The target is a DUF6968 family protein from Alphaproteobacteria.

Target sequence: MTVDNPVLEWALARVDASGGRDVFHVRVGSPRYRETPFPAWRCEFMIEGHFERETTVVGATAGQALGLALKVVRSILRDIAAESTLVEAVTGQPLNEDTLADAIH

Starting minibinder sequence: MEEFEEKLKEILKEAEKEFEEAKKNNKDPMEALEGLFKKFLKIQGESIEEFKGKKALVHLVEQVDKFLEEFLDLSEEAEEWFEKNQ

Predicted structure:
């Protein structure tokens, strides 16, 4: 696990027709400022099964960097939910379009 | 997607050209490289928004990550070169 100090750490599961669960994790790190070589904010994130390592997006502000990371995560989770039943691993609560839109603001 | 990849490749080529020209003329490369980095930031934001909701978004983000690694490695090399050659 390479995302340090995450702002989001979420255990999710894909549920198949037989009731089997495939658990995966989503992690989004706090945006971090780097002055060199150029001043910018970097936000790392990871979705198990879609990225083999942490992935970085960059923004001119902390909010932009985090917003871009969350935009990517939300988009990928919507793709997963369109192809399978997606639930929160701990509670079993289904994630739908409204839940995904609200859960990662 | 082909256009996005070509835009990133062009920025890297231009960054390499700017560094080589700076070495040839004994000039600071970092202002030109920062301009290219800002161009990348704009392209990243526009492309993520354009590809939002599309399957290609994963590949796009992977290309962003690869570009960033290469661009920042080049920029660190350029910064070190300039510091040593003042």
């Amino acid at each position: 696990m390479t995302v340090d100090n995450p702002v989001l750490e979420w255990a999710l599961a894909r549920v198949d027709a037989s009731g089997g669960r495939d658990v995966f994790h989503v992690r989004v790190g706090s945006p971090r400022y780097r002055e060199t070589p150029f001043p910018a904010w970097r936000c790392e994130f990871m979705i198990e099964g879609h990225f083999e390592r942490e992935t970085t997006v960059v923004g001119a502000t902390a909010g932009q960097a985090l917003g871009l990371a969350l935009k990517v995560v939300r988009s990928i989770l919507r793709d997963i939910a369109a192809e399978s039943t997606l639930v929160e691993a701990v509670t079993g609560q289904p994630l739908n379009e409204d839940t995904l839109a609200d859960a990662i603001h | 997607m082909e256009e996005f990849e070509e835009k990133l490749k062009e920025i890297l080529k231009e960054a390499e050209k700017e560094f080589e020209e700076a070495k040839k003329n004994n000039k600071d490369p970092m202002e030109a490289l920062e301009g290219l980095f800002k161009k990348f930031l704009k392209i990243q934001g526009e492309s993520i928004e354009e590809f939002k909701g599309k399957k290609a978004l994963v590949h796009l983000v992977e290309q962003v990550d690869k570009f960033l690694e290469e661009f920042l490695d080049l920029s660190e090399e350029a910064e070190e070169w300039f510091e040593k050659n003042q």

Every structure and outcome described here comes from computational prediction rather than measurement.

## Round 1: positions 49 and 68

Once the binder changes E to K at position 49 and L to H at position 68, binding is expected to fall sharply relative to the starting design. Originally, binder E49 forms a salt bridge with target K71, and binder L68 rests on target T56 and V58. The variant has no reliable pose. Charge repulsion and poorer nonpolar packing are both plausible causes.

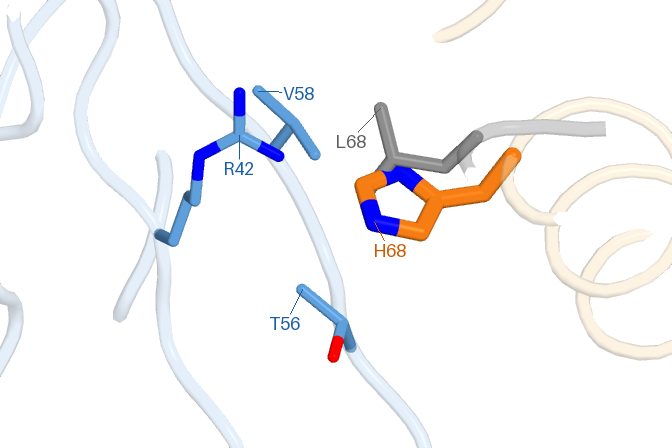
L to H at position 68, with the old side chain gray, the new one orange, and target R42, T56 and V58 blue. Throughout, dashed lines are the polar contacts of just the one model drawn; the discussion ignores those that don't recur across predictions.

## Round 2: position 44

The form with Q to Y at position 44 is predicted to perform far worse than the running best, still the starting design. Binder Q44 lies against target V57 and V58 and hydrogen-bonds to the V58 backbone. The variant cannot be placed confidently, perhaps because a rigid aromatic ring cannot reproduce that fit.

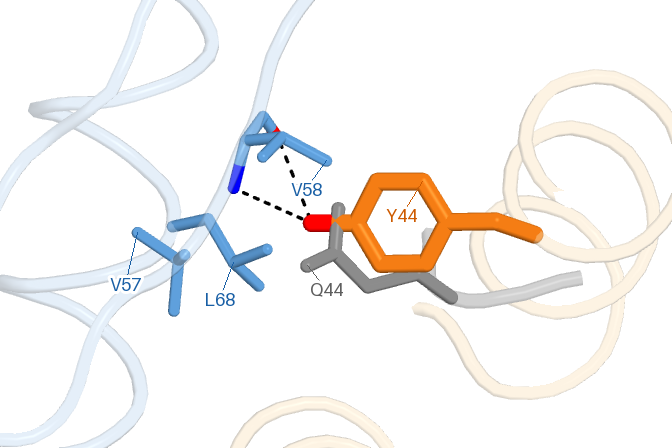
Q to Y at position 44, near target V57, V58 and L68.

## Round 3: positions 33 and 37

Changing L to M at position 33 and F to A at position 37 yields a binder predicted to grip much less firmly. Both original residues touch target F38, and binder F37 also reaches target A40 and V58. No dependable pose emerges. Alanine probably leaves a gap where the ring sat, though methionine may contribute to the loss.

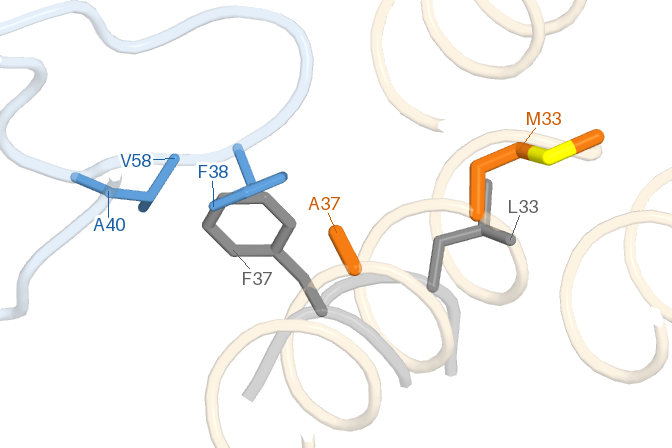
F to A at position 37 and L to M at position 33, with target F38, A40 and V58.

## Round 4: positions 44 and 57

For Q to W at position 44 with L to M at position 57, the predicted binding outlook is strongly negative. The mutations replace the binder's hydrogen-bonding glutamine and a leucine that touches target V72, and the new pose is uncertain. As in round 2, a bulky ring may be ill suited to position 44.

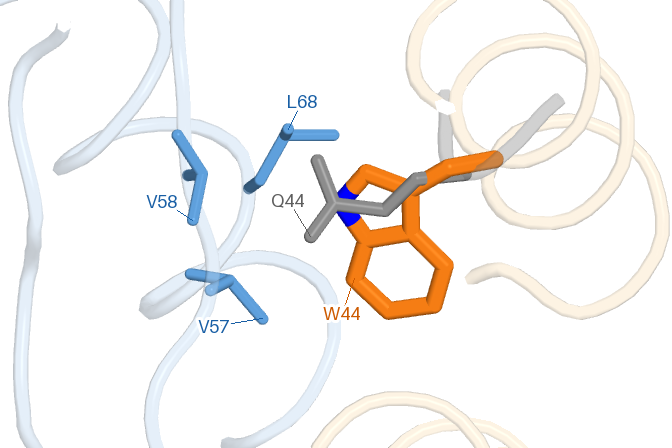
Q to W at position 44, laid onto the earlier pose beside target V57, V58 and L68.

## Round 5: positions 37, 43 and 61

With F to Y at position 37, I to L at position 43 and V to A at position 61, binding is expected to drop steeply. Beforehand, binder F37 contacts the patch around target F38, binder I43 has no steady partner, and binder V61 nestles among target F45, F51, T55 and V72. Alanine could underfill that largely hydrophobic site, but the variant has no trustworthy pose and the effects cannot be separated.

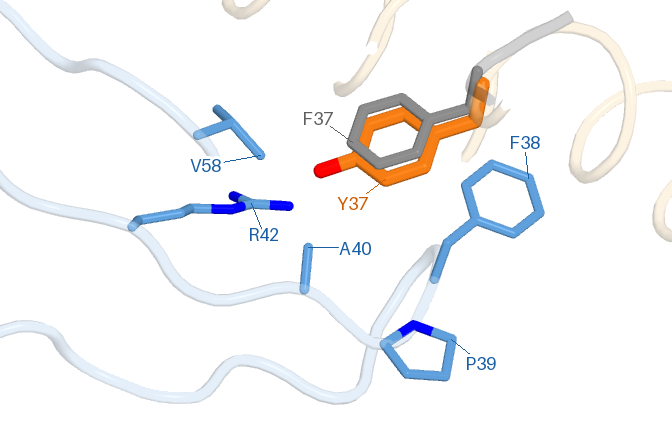
F to Y at position 37, with target F38, P39, A40, R42 and V58.

## Round 6: positions 37, 38 and 52

The form with F to Y at position 37, K to Y at position 38 and K to S at position 52 is predicted to outperform the running best. Binder Y37 keeps the contact with target F38 and trades target A40 and V58 for P37. Binder Y38 hydrogen-bonds to the backbone of target P39, where lysine had no steady contact. Binder S52 only grazes target K71 and S75, and removing a lysine from beside K71 may ease repulsion.

All three mutations carry forward. Since Y37 also appears in round 5, it is unlikely to explain that loss alone.

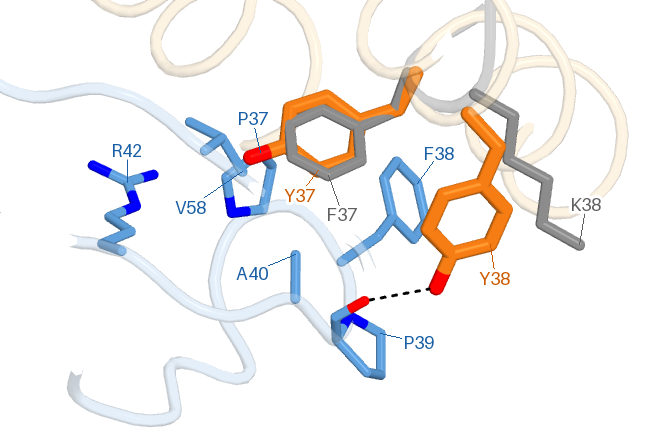
F to Y at position 37 and K to Y at position 38, with target P37, F38, P39 and V58.

## Round 7: positions 33 and 37

Changing L to Y at position 33 and Y to F at position 37 gives a weaker predicted grip than the running best. Binder position 33 still touches target F38, while the restored phenylalanine adds target A40 and V58. These contacts do not explain the decline.

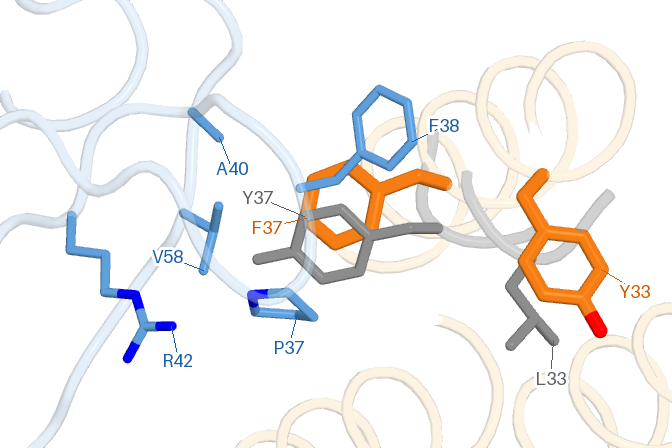
Y to F at position 37 and L to Y at position 33, with target P37, F38, A40 and V58.

## Round 8: positions 37 and 38

For Y to L at position 37 with Y to P at position 38, the computed outlook is much poorer. Binder L37 exchanges target P37 for A40, the hydrogen bond to target P39 disappears, and binder M30 and E34 leave target F38. Proline lacks a backbone amide hydrogen and may distort the binder's second helix.

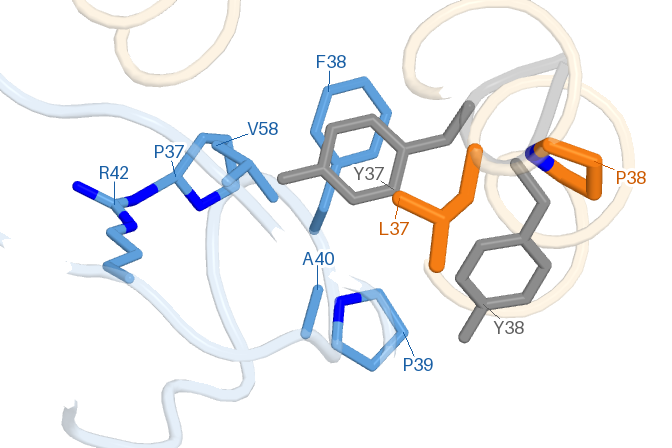
Y to L at position 37 and Y to P at position 38, with target P37, F38, P39 and A40.

## Round 9: positions 52 and 58

Once S to D at position 52 and V to T at position 58 are introduced, binding is expected to increase. Binder V58 touched target F51 and I76, whereas T58 sits against target H50 and hydrogen-bonds to it. Threonine is about the size of valine but offers a hydroxyl, which plausibly suits histidine.

Binder D52 has no steady contact in this model, although its charge may complement the basic residues of the nearby target helix. Both mutations are kept, and neither can be credited alone.

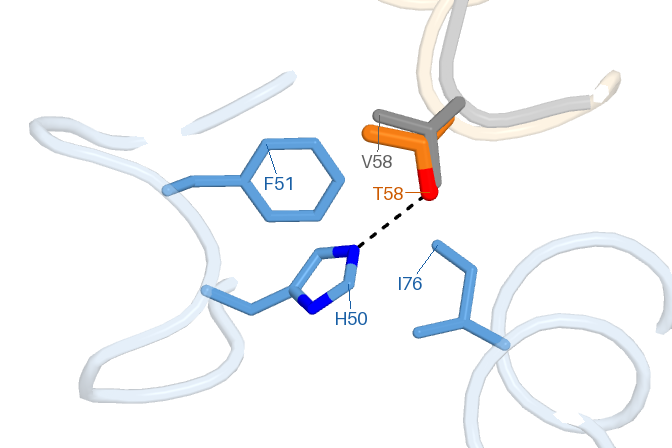
V to T at position 58, with target H50, F51 and I76.

## Round 10: positions 38, 40 and 51

The form with Y to H at position 38, F to L at position 40 and F to R at position 51 performs far worse in the prediction. Binder H38 loses the hydrogen bond to target P39, and binder L40 loses touch with target V58, suggesting that the smaller side chains fall short. Binder position 51 merely brushes target S75 either way.

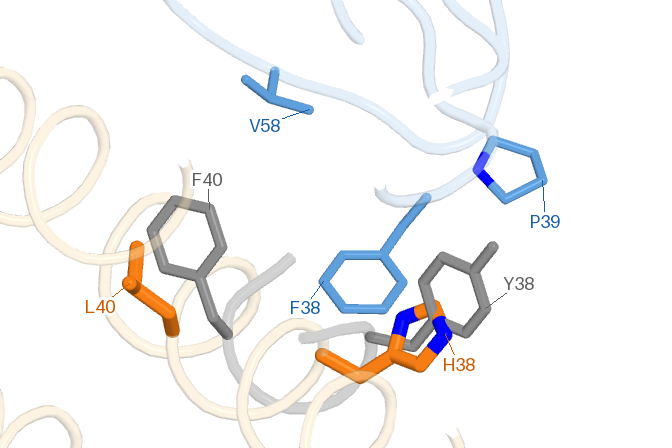
Y to H at position 38 and F to L at position 40, with target F38, P39 and V58.

## Round 11: positions 34 and 64

Changing E to R at position 34 and V to P at position 64 yields a binder expected to hold much less firmly. In the running best, binder E34 lies against target F38, and binder V64 hardly reaches target T56. The variant's placement is unresolved. Proline may disrupt the third helix even from a marginal contact position, and the charge reversal could also matter.

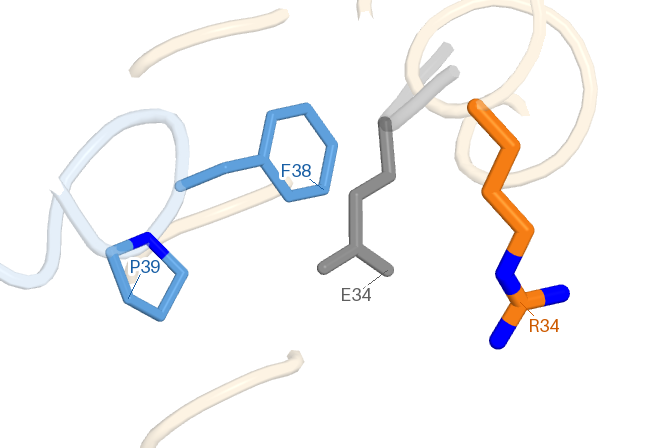
E to R at position 34, laid onto the earlier pose beside target F38 and P39.

## Round 12: positions 37, 38 and 54

For Y to F at position 37, Y to K at position 38 and K to P at position 54, the predicted binding outlook is negative. Restoring the starting residues at 37 and 38 gives up their contact with target P37 and hydrogen bond to target P39, while adding target A40. Binder P54 meets target I76 and D79, where lysine made only glancing contact, but apparently this does not compensate.

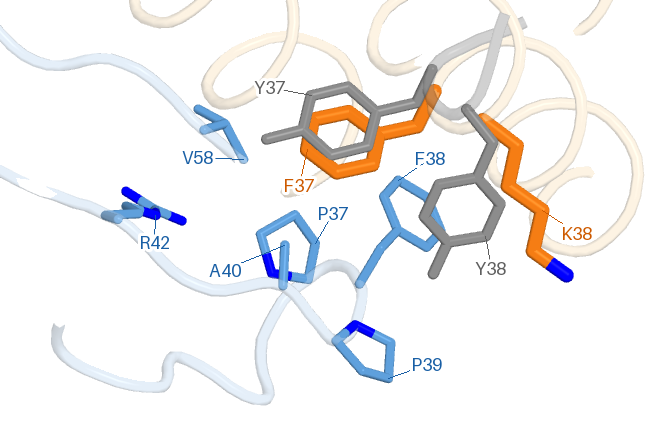
Y to F at position 37 and Y to K at position 38, with target P37, F38, P39 and A40.

## Round 13: positions 41 and 48

With L to V at position 41 and I to K at position 48, binding is expected to decrease greatly. Binder L41 covers target V58, and binder I48 fits against target L68, K71 and V72. No reliable pose remains. Lysine would bring a positive charge to a largely nonpolar patch beside target K71, while valine may have too little reach.

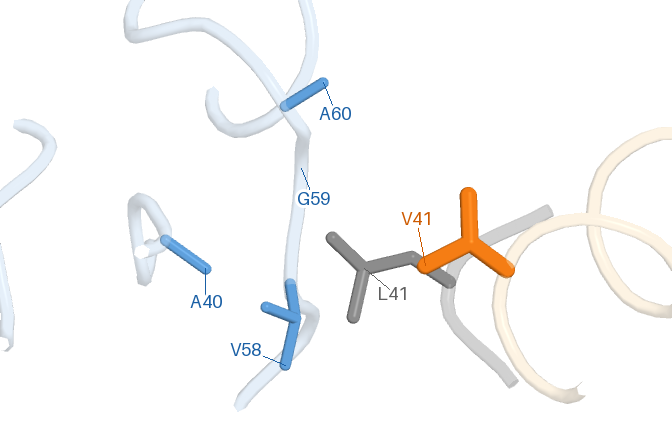
L to V at position 41, laid onto the earlier pose beside target A40, V58, G59 and A60.

## Round 14: position 41

The form with L to I at position 41 is predicted to perform better than the running best. Binder I41 retains target V58 and adds G59. Elsewhere, binder D65 gains a salt bridge with target R53, and binder V61 loses target F45. This lone mutation earns the credit and carries forward. Leucine and isoleucine are isomers, so the benefit probably comes from shape.

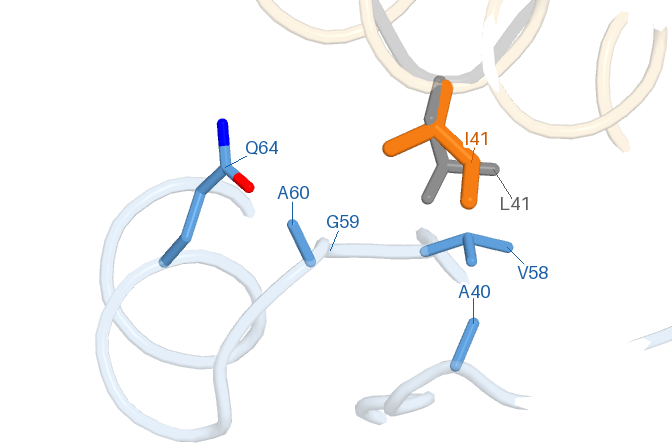
L to I at position 41, with target A40, V58, G59, A60 and Q64.

## Round 15: positions 41 and 54

Changing I to W at position 41 and K to Y at position 54 gives a far looser predicted grip. In the running best, binder K54 now touches target H50, I76 and D79 and forms a salt bridge with target E83. The variant has no convincing pose. Tyrosine cannot supply that charge pairing, and tryptophan may crowd target V58 and G59.

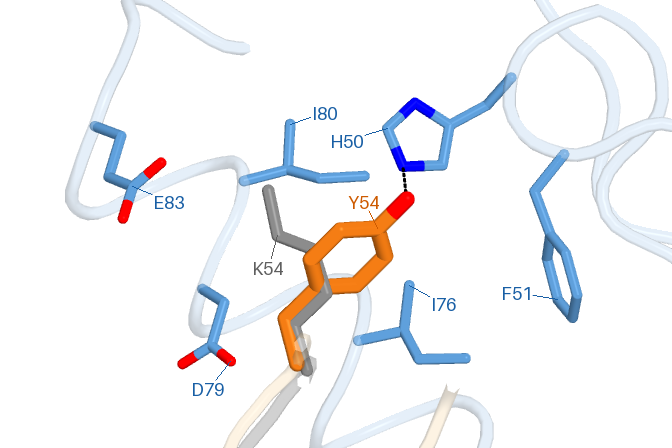
K to Y at position 54, with target H50, I76, D79 and E83.

## Round 16: positions 37, 40 and 48

For Y to N at position 37, F to M at position 40 and I to V at position 48, the computed outlook is strongly unfavorable. Binder N37 takes over the hydrogen bond to target P39 from binder Y38 but loses target P37, while binder M30 and E34 leave target F38. Binder M40 adds target F38, and binder V48 no longer reaches target V57. The smaller side chains may fill the interface less well.

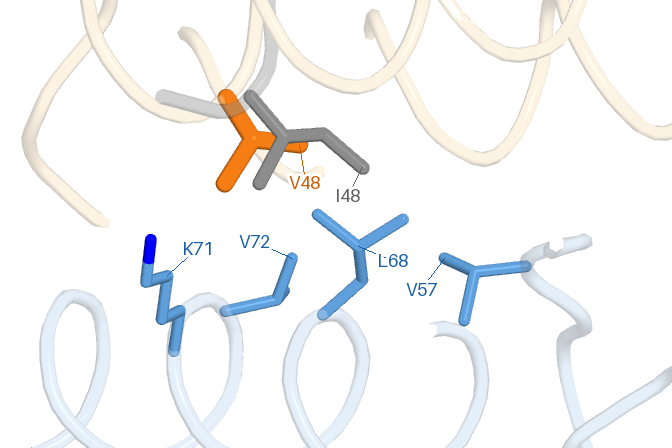
I to V at position 48, with target V57, L68, K71 and V72.

## Round 17: positions 33 and 57

Once L to Y at position 33 and L to F at position 57 are introduced, binding is expected to weaken markedly. The new rings keep their respective partners, target F38 and V72, but binder D52 and G53 lose their hydrogen bonds to target S75. Extra bulk may displace this binder loop.

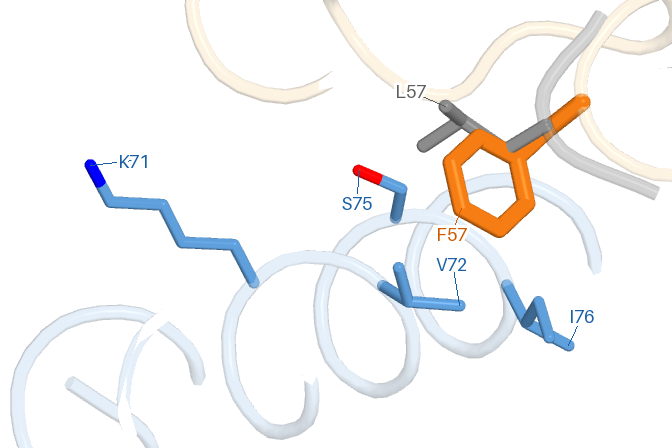
L to F at position 57, with target K71, V72, S75 and I76.

## What this target wants

The best design overall comes from round 14 and is predicted to bind far better than the start, with a confidently modelled interface. It carries Y37, Y38, I41, D52 and T58.

Final sequence: MEEFEEKLKEILKEAEKEFEEAKKNNKDPMEALEGLYYKFIKIQGESIEEFDGKKALTHLVEQVDKFLEEFLDLSEEAEEWFEKNQ

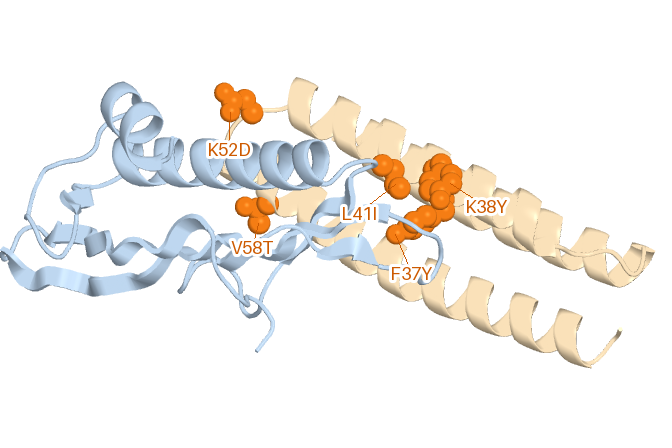
The final complex, with the target pale blue, the binder pale orange and side chains that differ from the start as orange spheres.

On the binder's second helix, the predictions favor tyrosines at 37 and 38, one against target P37 and F38 and the other bonded to the target P39 backbone. Around target V58, they favor the binder's aromatic F40, branched I41 and hydrogen-bonding Q44. Target V72 is best served by the aliphatic side chains of binder I48, L57 and V61.

Polar contacts complete the modelled interface: binder D52 pairs with target S75 and R78, binder K54 with target E83, binder T58 with target H50, and binder D65 with target R53.

The predictions disfavor an aromatic ring at binder position 44. Less certainly, because the mutations come in combinations, they also argue against rings at 33, 41 and 57, smaller residues at 37, 38, 40, 48 and 61, positive charge facing target K71, and proline within the contacting helices.